# Side-chain swaps in a minibinder against a Bacillus CheW-like protein

The binder covers a largely nonpolar surface on a CheW-like domain-containing protein from Bacillus. Strands and a neighbouring loop supply phenylalanine and aliphatic side chains, bordered by charged residues and a pair of histidines at the end of a helix.

Target sequence: MENQHAILFQVNQEEFGVGIRYIQAIERMGNLKEISGLPKEVRGITNIRGEMIPVIDAGVILHHQPLSINEKSKLLIFSSNTGPAGLLVTEAKEMIEINEDDIKPFHLQADEFSGVLERNGQLIIQLNPDVIVQKIEGFEHISDQFEAEETAAG

Starting binder, 68 residues: QDEFFKLFLSDEKLFKAFLRVFRVKLIHLFPDEGNNDKIKKILKKAEDLWKQGKHEETKKFILYYFNQ

In silico complex, binder last:
Amino acid sequence: MENQHAILFQVNQEEFGVGIRYIQAIERMGNLKEISGLPKEVRGITNIRGEMIPVIDAGVILHHQPLSINEKSKLLIFSSNTGPAGLLVTEAKEMIEINEDDIKPFHLQADEFSGVLERNGQLIIQLNPDVIVQKIEGFEHISDQFEAEETAAG
Amino acid sequence: QDEFFKLFLSDEKLFKAFLRVFRVKLIHLFPDEGNNDKIKKILKKAEDLWKQGKHEETKKFILYYFNQ
Repeated sequence: MENQHAILFQVNQEEFGVGIRYIQAIERMGNLKEISGLPKEVRGITNIRGEMIPVIDAGVILHHQPLSINEKSKLLIFSSNTGPAGLLVTEAKEMIEINEDDIKPFHLQADEFSGVLERNGQLIIQLNPDVIVQKIEGFEHISDQFEAEETAAG
Repeated sequence: QDEFFKLFLSDEKLFKAFLRVFRVKLIHLFPDEGNNDKIKKILKKAEDLWKQGKHEETKKFILYYFNQ
């Protein structure tokens, strides 16, 4: 089983983790195209290697406040049911080896979090990006809306 | 579910990690940014109850929001 590594990242001053199996790539934040009617959690759409993907703001998800975008900002690219998506984070950090037994699951209605990982005396909350996307109302329509606008313009 | 609260209320590090999860639940319940101060007050009350050793009250207070 390939669940022995996680990518650490920061959102503001808090550290989080995500299993490597979810992550296709880590990219610098490029130009955003804003579209009217996007969910609050979605900052816009950006071009990654010729593919237009929605950018989800982890600050809105986790802190109810949009992240500042600067040179440390990164996109964690992952698959969703409607295509690739990017999670905008304050900083991407190291990849670490993890033991599944070190993860303490949450057993409440908090399934966007896989659990809590202990590392070097610190507790790191593990995110489930699939569930994060599932809880964004209207996310599945963003690609259709963008493609419709491109067709009309062109 | 009751087992979850026995674990996460018994240890300060686990409880503080849980408060970060609770914040996200509150954001889902109160999605308007005008509610940020309300969310802060709710989190502060949960933490204050926990610090006072009132674990059963802390559990009931938190569950009120998860049962919405």

Binder helix 1 lies against the target loop carrying Phe106 and Leu108, which helix 4 also reaches. Helix 2 runs from target Leu123 and Ile125 to His63, and the following loop and helix 3 meet target His64.

All structures and outcomes here come from computation, and none reflects a binding measurement. Each step is compared with the baseline, the best design up to that point. Swaps are always in the binder, and target residues are marked as such.

## Step 1: Phe18Leu/His28Tyr

Phe18Leu/His28Tyr comes out about level with the starting design in the prediction. In helix 2, the smaller Leu18 only grazes target Leu108, where phenylalanine packed, and Tyr28 remains as marginal at target Lys135 as histidine was. Binder Phe4 gains contact with target His107. Neither swap is kept.

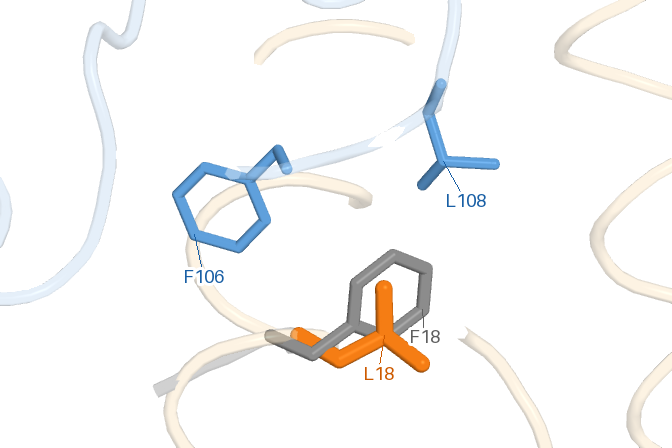
Phe18Leu beside target Phe106 and Leu108, with the old side chain gray, the new one orange and target residues blue. The close-ups each come from a single predicted structure, whose polar contacts are dashed; the text goes by what most predictions agree on, which may be fewer bonds.

## Step 2: Ala17Leu

Ala17Leu leaves the prediction essentially unchanged. Alanine in helix 2 touches only target Leu123, whereas leucine also reaches target Val116 and Ile125. Binder Lys13 loses its packing against target Leu123, which may offset the wider coverage. The baseline stands.

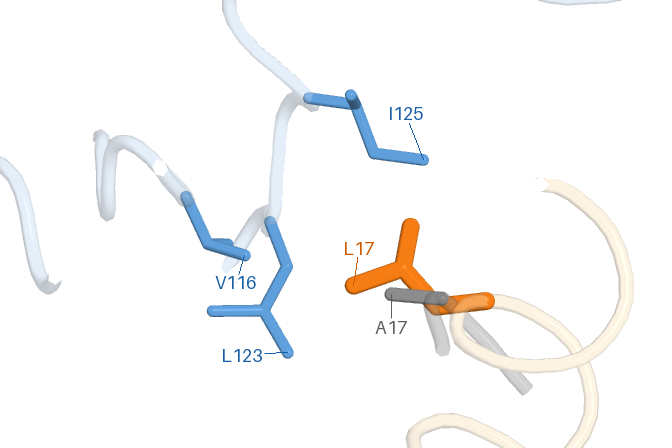
Ala17Leu with target Val116, Leu123 and Ile125.

## Step 3: Leu7Glu/Ala17Val

Leu7Glu/Ala17Val comes out ahead in the prediction and becomes the baseline. In helix 1, Leu7 has no lasting contact, while Glu7 lies against target Lys104 and forms a salt bridge with it. Val17 spans the nonpolar strand residues Val116, Leu123 and Ile125 of the target. Binder Phe8 and Leu14 also meet target Lys104, and binder Arg20 pairs with target Glu14. Both charge pairing and packing plausibly help, but their shares cannot be separated.

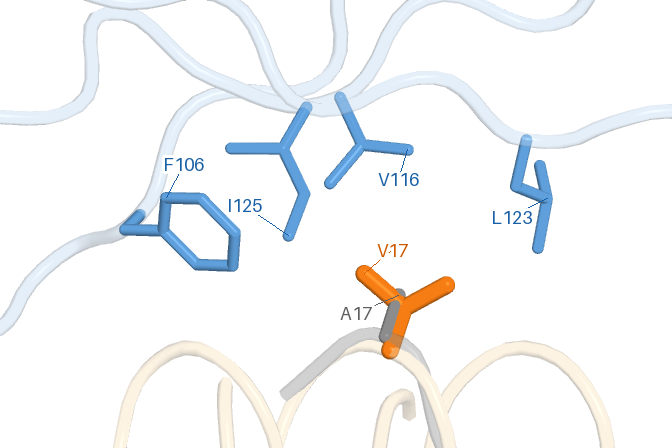
Ala17Val among target Phe106, Val116, Leu123 and Ile125.

## Step 4: Phe18Trp/Ile27Trp

With Phe18Trp/Ile27Trp, the design falls behind in the prediction and is set aside. Trp27 adds target Leu62 to the two histidines that isoleucine contacts. Trp18, however, hardly reaches target Leu108, and binder Phe4 and Phe5 lose that residue too. Binder Arg23 gives up its hydrogen bond to the target Leu62 backbone. The bulky rings may disturb how the helices sit.

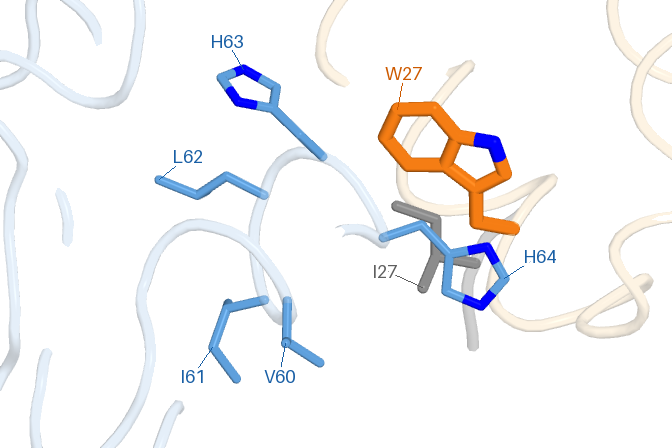
Ile27Trp alongside target residues Val60 through His64.

## Step 5: His28Lys

The prediction for His28Lys roughly matches the baseline. Histidine rests against target Lys135, whereas lysine hydrogen-bonds to that residue's backbone and forms a salt bridge with target Glu41. Such peripheral polar contacts may do little more than repay the cost of displacing water. His28 stays.

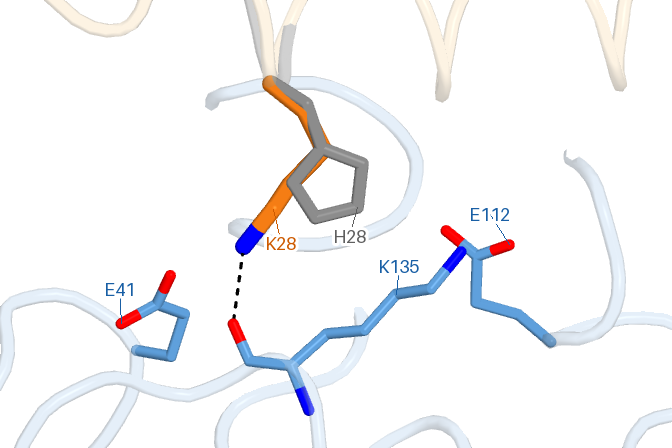
His28Lys near target Glu41, Glu112 and Lys135.

## Step 6: Val24Ala/Phe66Tyr

Val24Ala/Phe66Tyr makes no clear difference to the prediction and is not carried forward. Ala24 keeps target Phe113 but loses Leu62, and Tyr66 in helix 4 keeps target Leu108 but loses Gln109. New contacts may compensate: binder Val21 reaches target Ile125, and binder Asp32 forms a salt bridge with target Lys40.

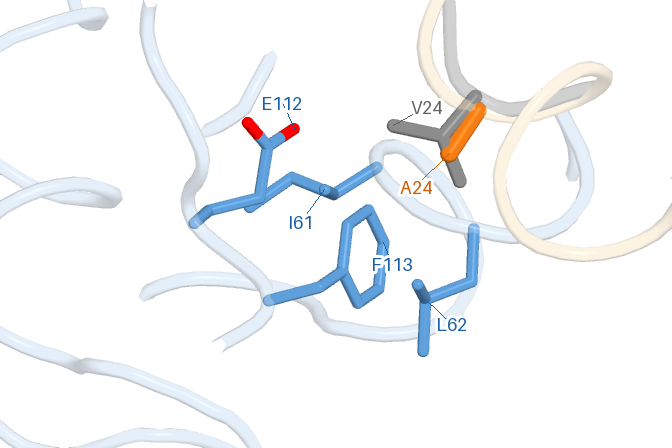
Val24Ala with target Ile61, Leu62, Glu112 and Phe113.

## Step 7: Ile39Asn

Ile39Asn comes out behind in the prediction. Isoleucine in helix 3 only brushes target His64, and asparagine makes no consistent contact. Elsewhere, binder Asn36 loses its hydrogen bond and packing with target His64, and binder Arg23 its hydrogen bond to target His63. Ile39, which is retained, probably provides nonpolar support that positions these residues.

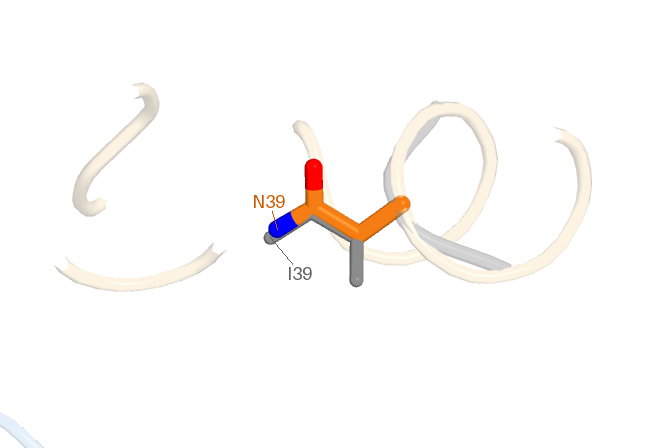
Ile39Asn, with the old binder laid onto the new pose and no target residue near enough to draw.

## Step 8: Arg20Gln

Arg20Gln finishes about even with the baseline in the prediction. In helix 2, arginine forms a salt bridge with target Glu14 and a hydrogen bond to the target Glu15 backbone. Glutamine replaces these with a hydrogen bond to target Glu14, while still packing against it and target Ile125. The positive charge therefore seems dispensable. The baseline is unchanged.

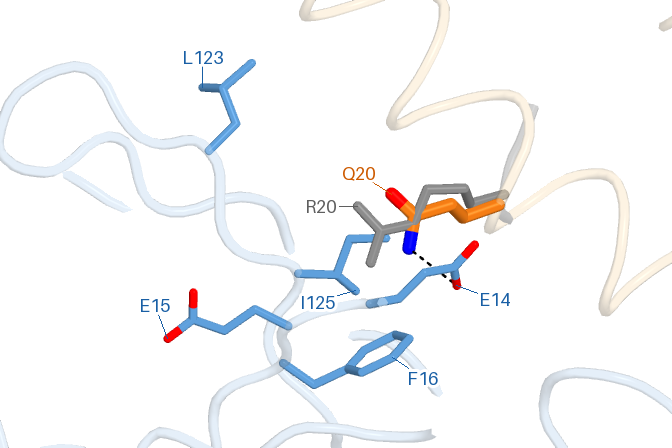
Arg20Gln facing target Glu14, Glu15, Phe16, Leu123 and Ile125.

## Step 9: Arg23Lys/Phe30Val

The prediction puts Arg23Lys/Phe30Val behind, and both swaps are dropped. Arg23 in helix 2 forms a salt bridge with target Glu14 and hydrogen bonds to target His63 and the Leu62 backbone. Lysine keeps the charge but merely skims target His63, perhaps because it lacks arginine's broad array of donors. In the loop, Val30 loses phenylalanine's faint touch on target His64, and binder Pro31 and Asn36 also lose contacts there. Either swap could be responsible.

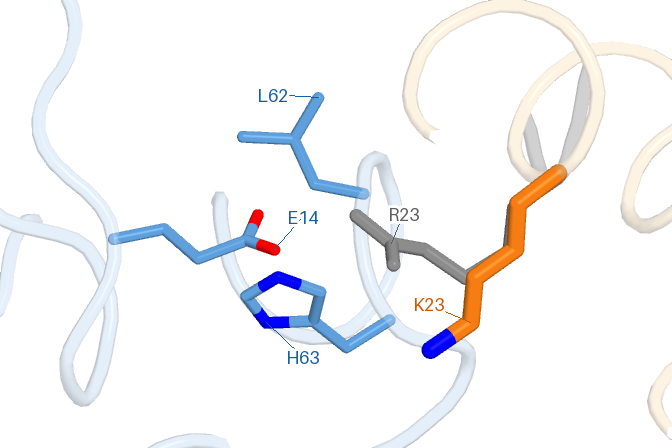
Arg23Lys with target Glu14, Leu62 and His63.

## Step 10: Val21Phe/Ile27Asn

Val21Phe/Ile27Asn comes out far behind in the prediction and is discarded. In the baseline, Val21 sits against target Phe106 and Phe113, and Ile27 against target His63 and His64. The variant cannot be placed reliably on the target, so its contacts are unknown. Crowding at position 21 and lost nonpolar surface at 27 are both possible causes.

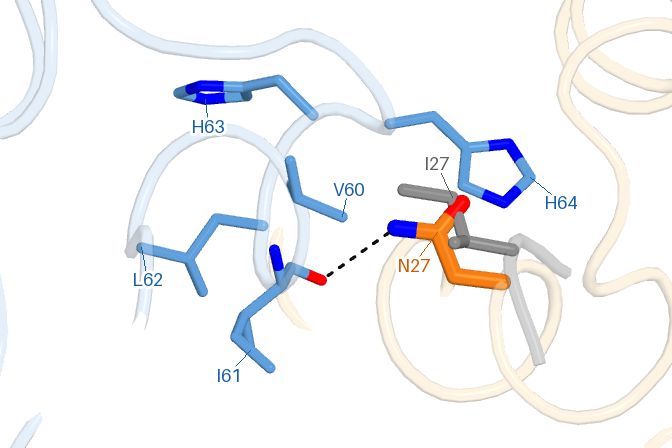
Ile27Asn with target residues Val60 through His64.

## Step 11: Phe18Leu/Asn36Gln

Phe18Leu/Asn36Gln moves ahead in the prediction, and both swaps enter the baseline. Leu18 again loosens contact with target Leu108. Like asparagine, the longer Gln36 lies against target His64, but its hydrogen bond goes to the backbone. The binder Asp32 backbone also bonds to that histidine, and binder Val17 gains target Phe106. Because Phe18Leu belonged to a neutral pair in step 1, Gln36 is the likelier contributor, although neither swap is isolated.

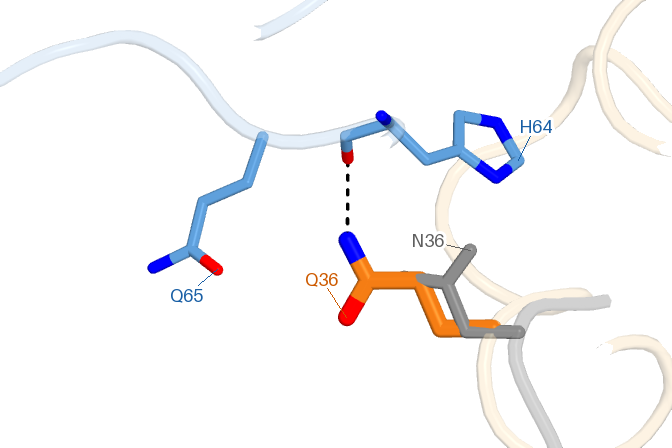
Asn36Gln beside target His64 and Gln65.

## Step 12: Leu14Trp/Lys25Ser

Little changes in the prediction with Leu14Trp/Lys25Ser, so the baseline holds. Tryptophan keeps leucine's contact with target Leu123 and adds Lys104 and Val116. Binder Val17 loses target Val116, suggesting that packing is mostly redistributed. Position 25 stays at the fringe of target Gln109 with either side chain.

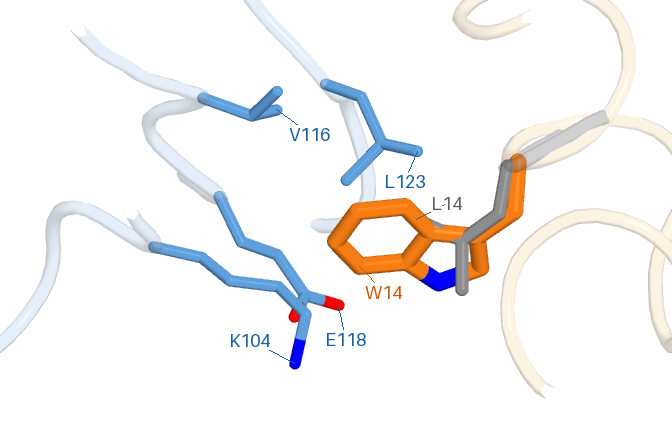
Leu14Trp with target Lys104, Val116, Glu118 and Leu123.

## Step 13: Arg23Val

Arg23Val lands far behind in the prediction. Valine scarcely meets target Leu62 and cannot replace the salt bridge to target Glu14 or the hydrogen bonds to target Leu62 and His63. Binder Arg20 and Asp32 lose hydrogen bonds as well. This single swap points to Arg23 as a polar anchor, and the arginine stays.

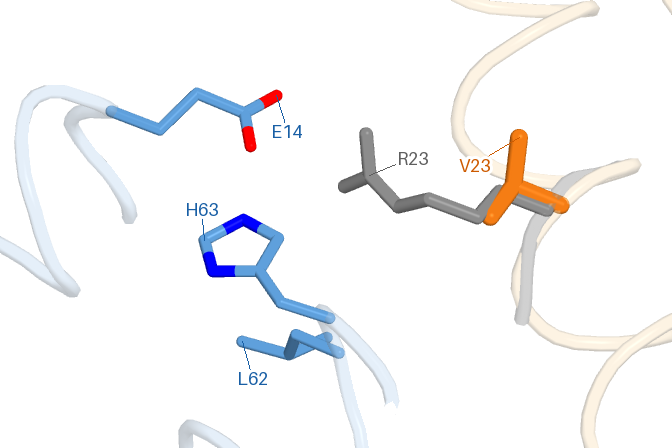
Arg23Val opposite target Glu14, Leu62 and His63.

## Step 14: Asp32Tyr/Phe66Leu

Asp32Tyr/Phe66Leu trails the baseline in the prediction and is not kept. Loop position 32 bonds to target His64 through its backbone, which tyrosine preserves. Leu66 holds target Leu108 but loses Gln109, whose backbone now bonds to binder Lys25. Reduced packing or the lost charge may matter, but the contacts do not settle the cause.

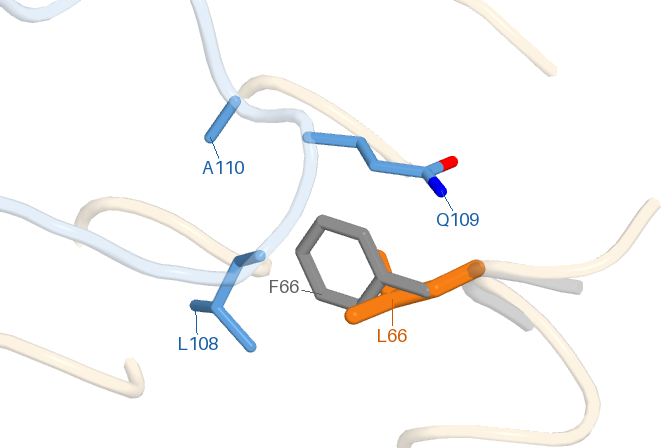
Phe66Leu near target Leu108, Gln109 and Ala110.

## Step 15: Phe4Tyr/Lys13Leu

In the prediction, Phe4Tyr/Lys13Leu comes out behind. Phe4 covers target Phe106, His107 and Leu108, while tyrosine retains only the histidine, possibly because its hydroxyl suits the nonpolar neighbours poorly. Leu13 cannot make lysine's hydrogen bond to the target Gly121 backbone. Either loss could outweigh the contact that binder Leu14 regains with target Lys104. The baseline remains.

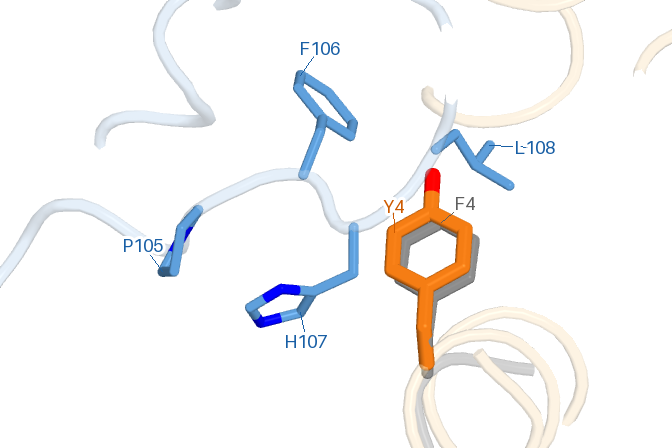
Phe4Tyr against target Pro105, Phe106, His107 and Leu108.

## Step 16: Arg20Val

Arg20Val comes out far ahead in the prediction and is carried forward. Valine gives up arginine's polar bonds to target Glu14 and Glu15, keeps target Ile125 and gains target Phe16. A compact nonpolar side chain appears to fit this strand surface better than the longer, polar arginine or glutamine. Target Glu14 still has a charged partner in binder Arg23.

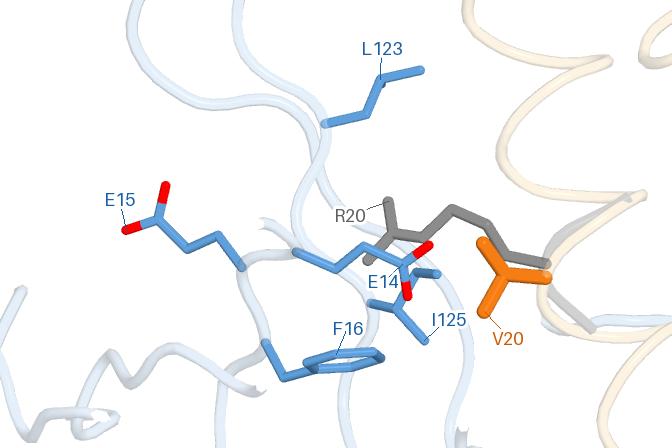
Arg20Val facing target Glu14, Glu15, Phe16, Leu123 and Ile125.

## Step 17: Val17Ala/Val20Arg

Val17Ala/Val20Arg drops far behind in the prediction, so both valines stay. Ala17 retains target Ile125 but loses Phe106, Val116 and Leu123. Arg20 recovers its polar bonds at the expense of target Phe16. Step 16 suggests that the arginine accounts for much of the decline, and thinner packing at 17 may add to it.

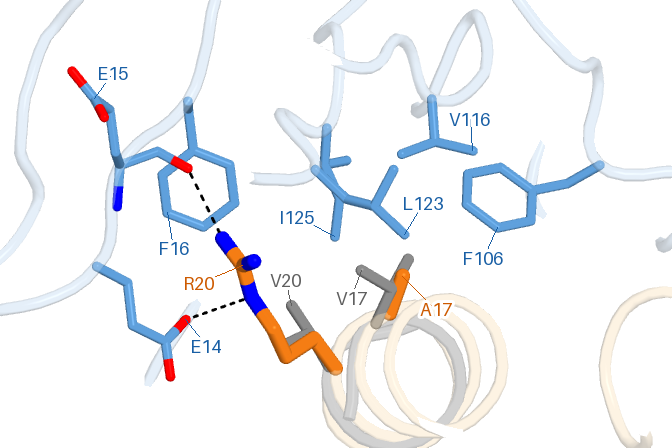
Val17Ala and Val20Arg with target Glu14, Glu15, Phe16, Phe106, Val116, Leu123 and Ile125.

## Step 18: Val20Leu/Phe66Pro

The prediction places Val20Leu/Phe66Pro far behind, and the pair is rejected. Leu20 keeps valine's partners and adds target Glu14 and Phe113, while Pro66 loses target Leu108 and Gln109. Proline removes the aromatic ring and may distort helix 4, though a poor fit of the larger leucine cannot be excluded.

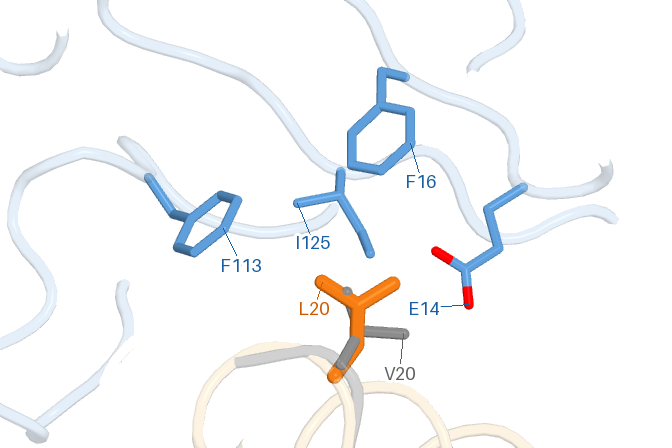
Val20Leu among target Glu14, Phe16, Phe113 and Ile125.

## Step 19: Ile27Leu/Glu33Arg

Ile27Leu/Glu33Arg ends up behind in the prediction and is not adopted. Leu27 adds target Leu62 to isoleucine's histidine contacts, and position 33 in helix 3 remains marginal despite its reversed charge. Binder Pro31 loses its backbone hydrogen bond to target His64, binder Gln36 its packing there, and binder Phe8 its contact with target Lys104. Either swap may shift the binder enough to loosen these edges.

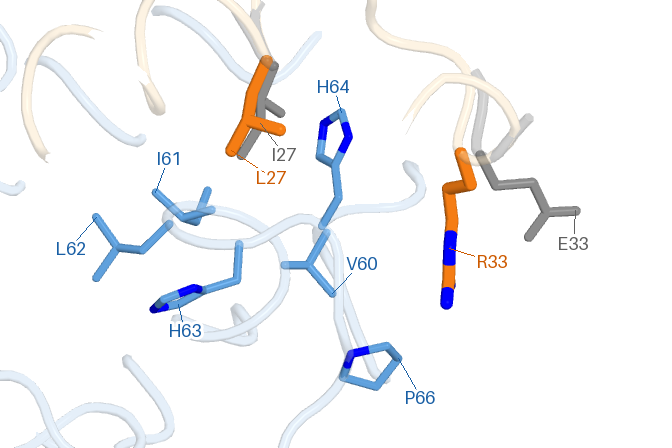
Ile27Leu and Glu33Arg with target Val60 through His64 and target Pro66.

## Final design: Leu7Glu/Ala17Val/Phe18Leu/Arg20Val/Asn36Gln

The best design is the baseline from step 16, which includes the swaps of steps 3 and 11. It comes out far ahead of the start in the prediction, and its interface is modelled with confidence.

Final sequence: QDEFFKEFLSDEKLFKVLLVVFRVKLIHLFPDEGNQDKIKKILKKAEDLWKQGKHEETKKFILYYFNQ

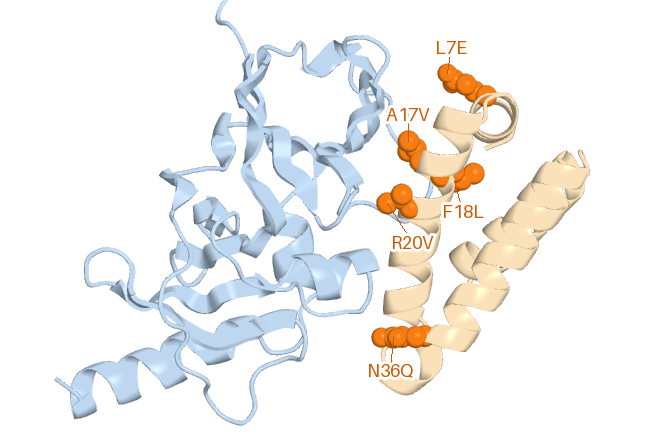
The final complex, with the target pale blue, the binder pale orange and side chains that differ from the start as orange spheres.

## What the target wants from a binder

The predictions favor compact nonpolar side chains along binder helix 2. Valines at 17, 20 and 21 cover target Phe16, Phe106, Phe113, Val116, Leu123 and Ile125, with the clearest evidence at position 20. Phenylalanines at binder positions 4, 5, 8 and 66 cover the target loop around Phe106 and Leu108.

Around this core, the favored design has Arg23 linking target Glu14, Leu62 and His63, Glu7 paired with target Lys104, and Lys13 bonded to the target Gly121 backbone. Binder Ile27, Gln36 and the Pro31 backbone hold target His64, apparently supported by binder Ile39.

The predictions argue against long polar side chains at 20, removing the arginine at 23, and a polar residue such as asparagine at 39. Paired swaps suggest, less certainly, avoiding tryptophans at 18 and 27, phenylalanine at 21 with asparagine at 27, and proline at 66. Extra contacts alone are not enough: the predictions favor side chains that fit their patch of the target while leaving the surrounding anchors in place.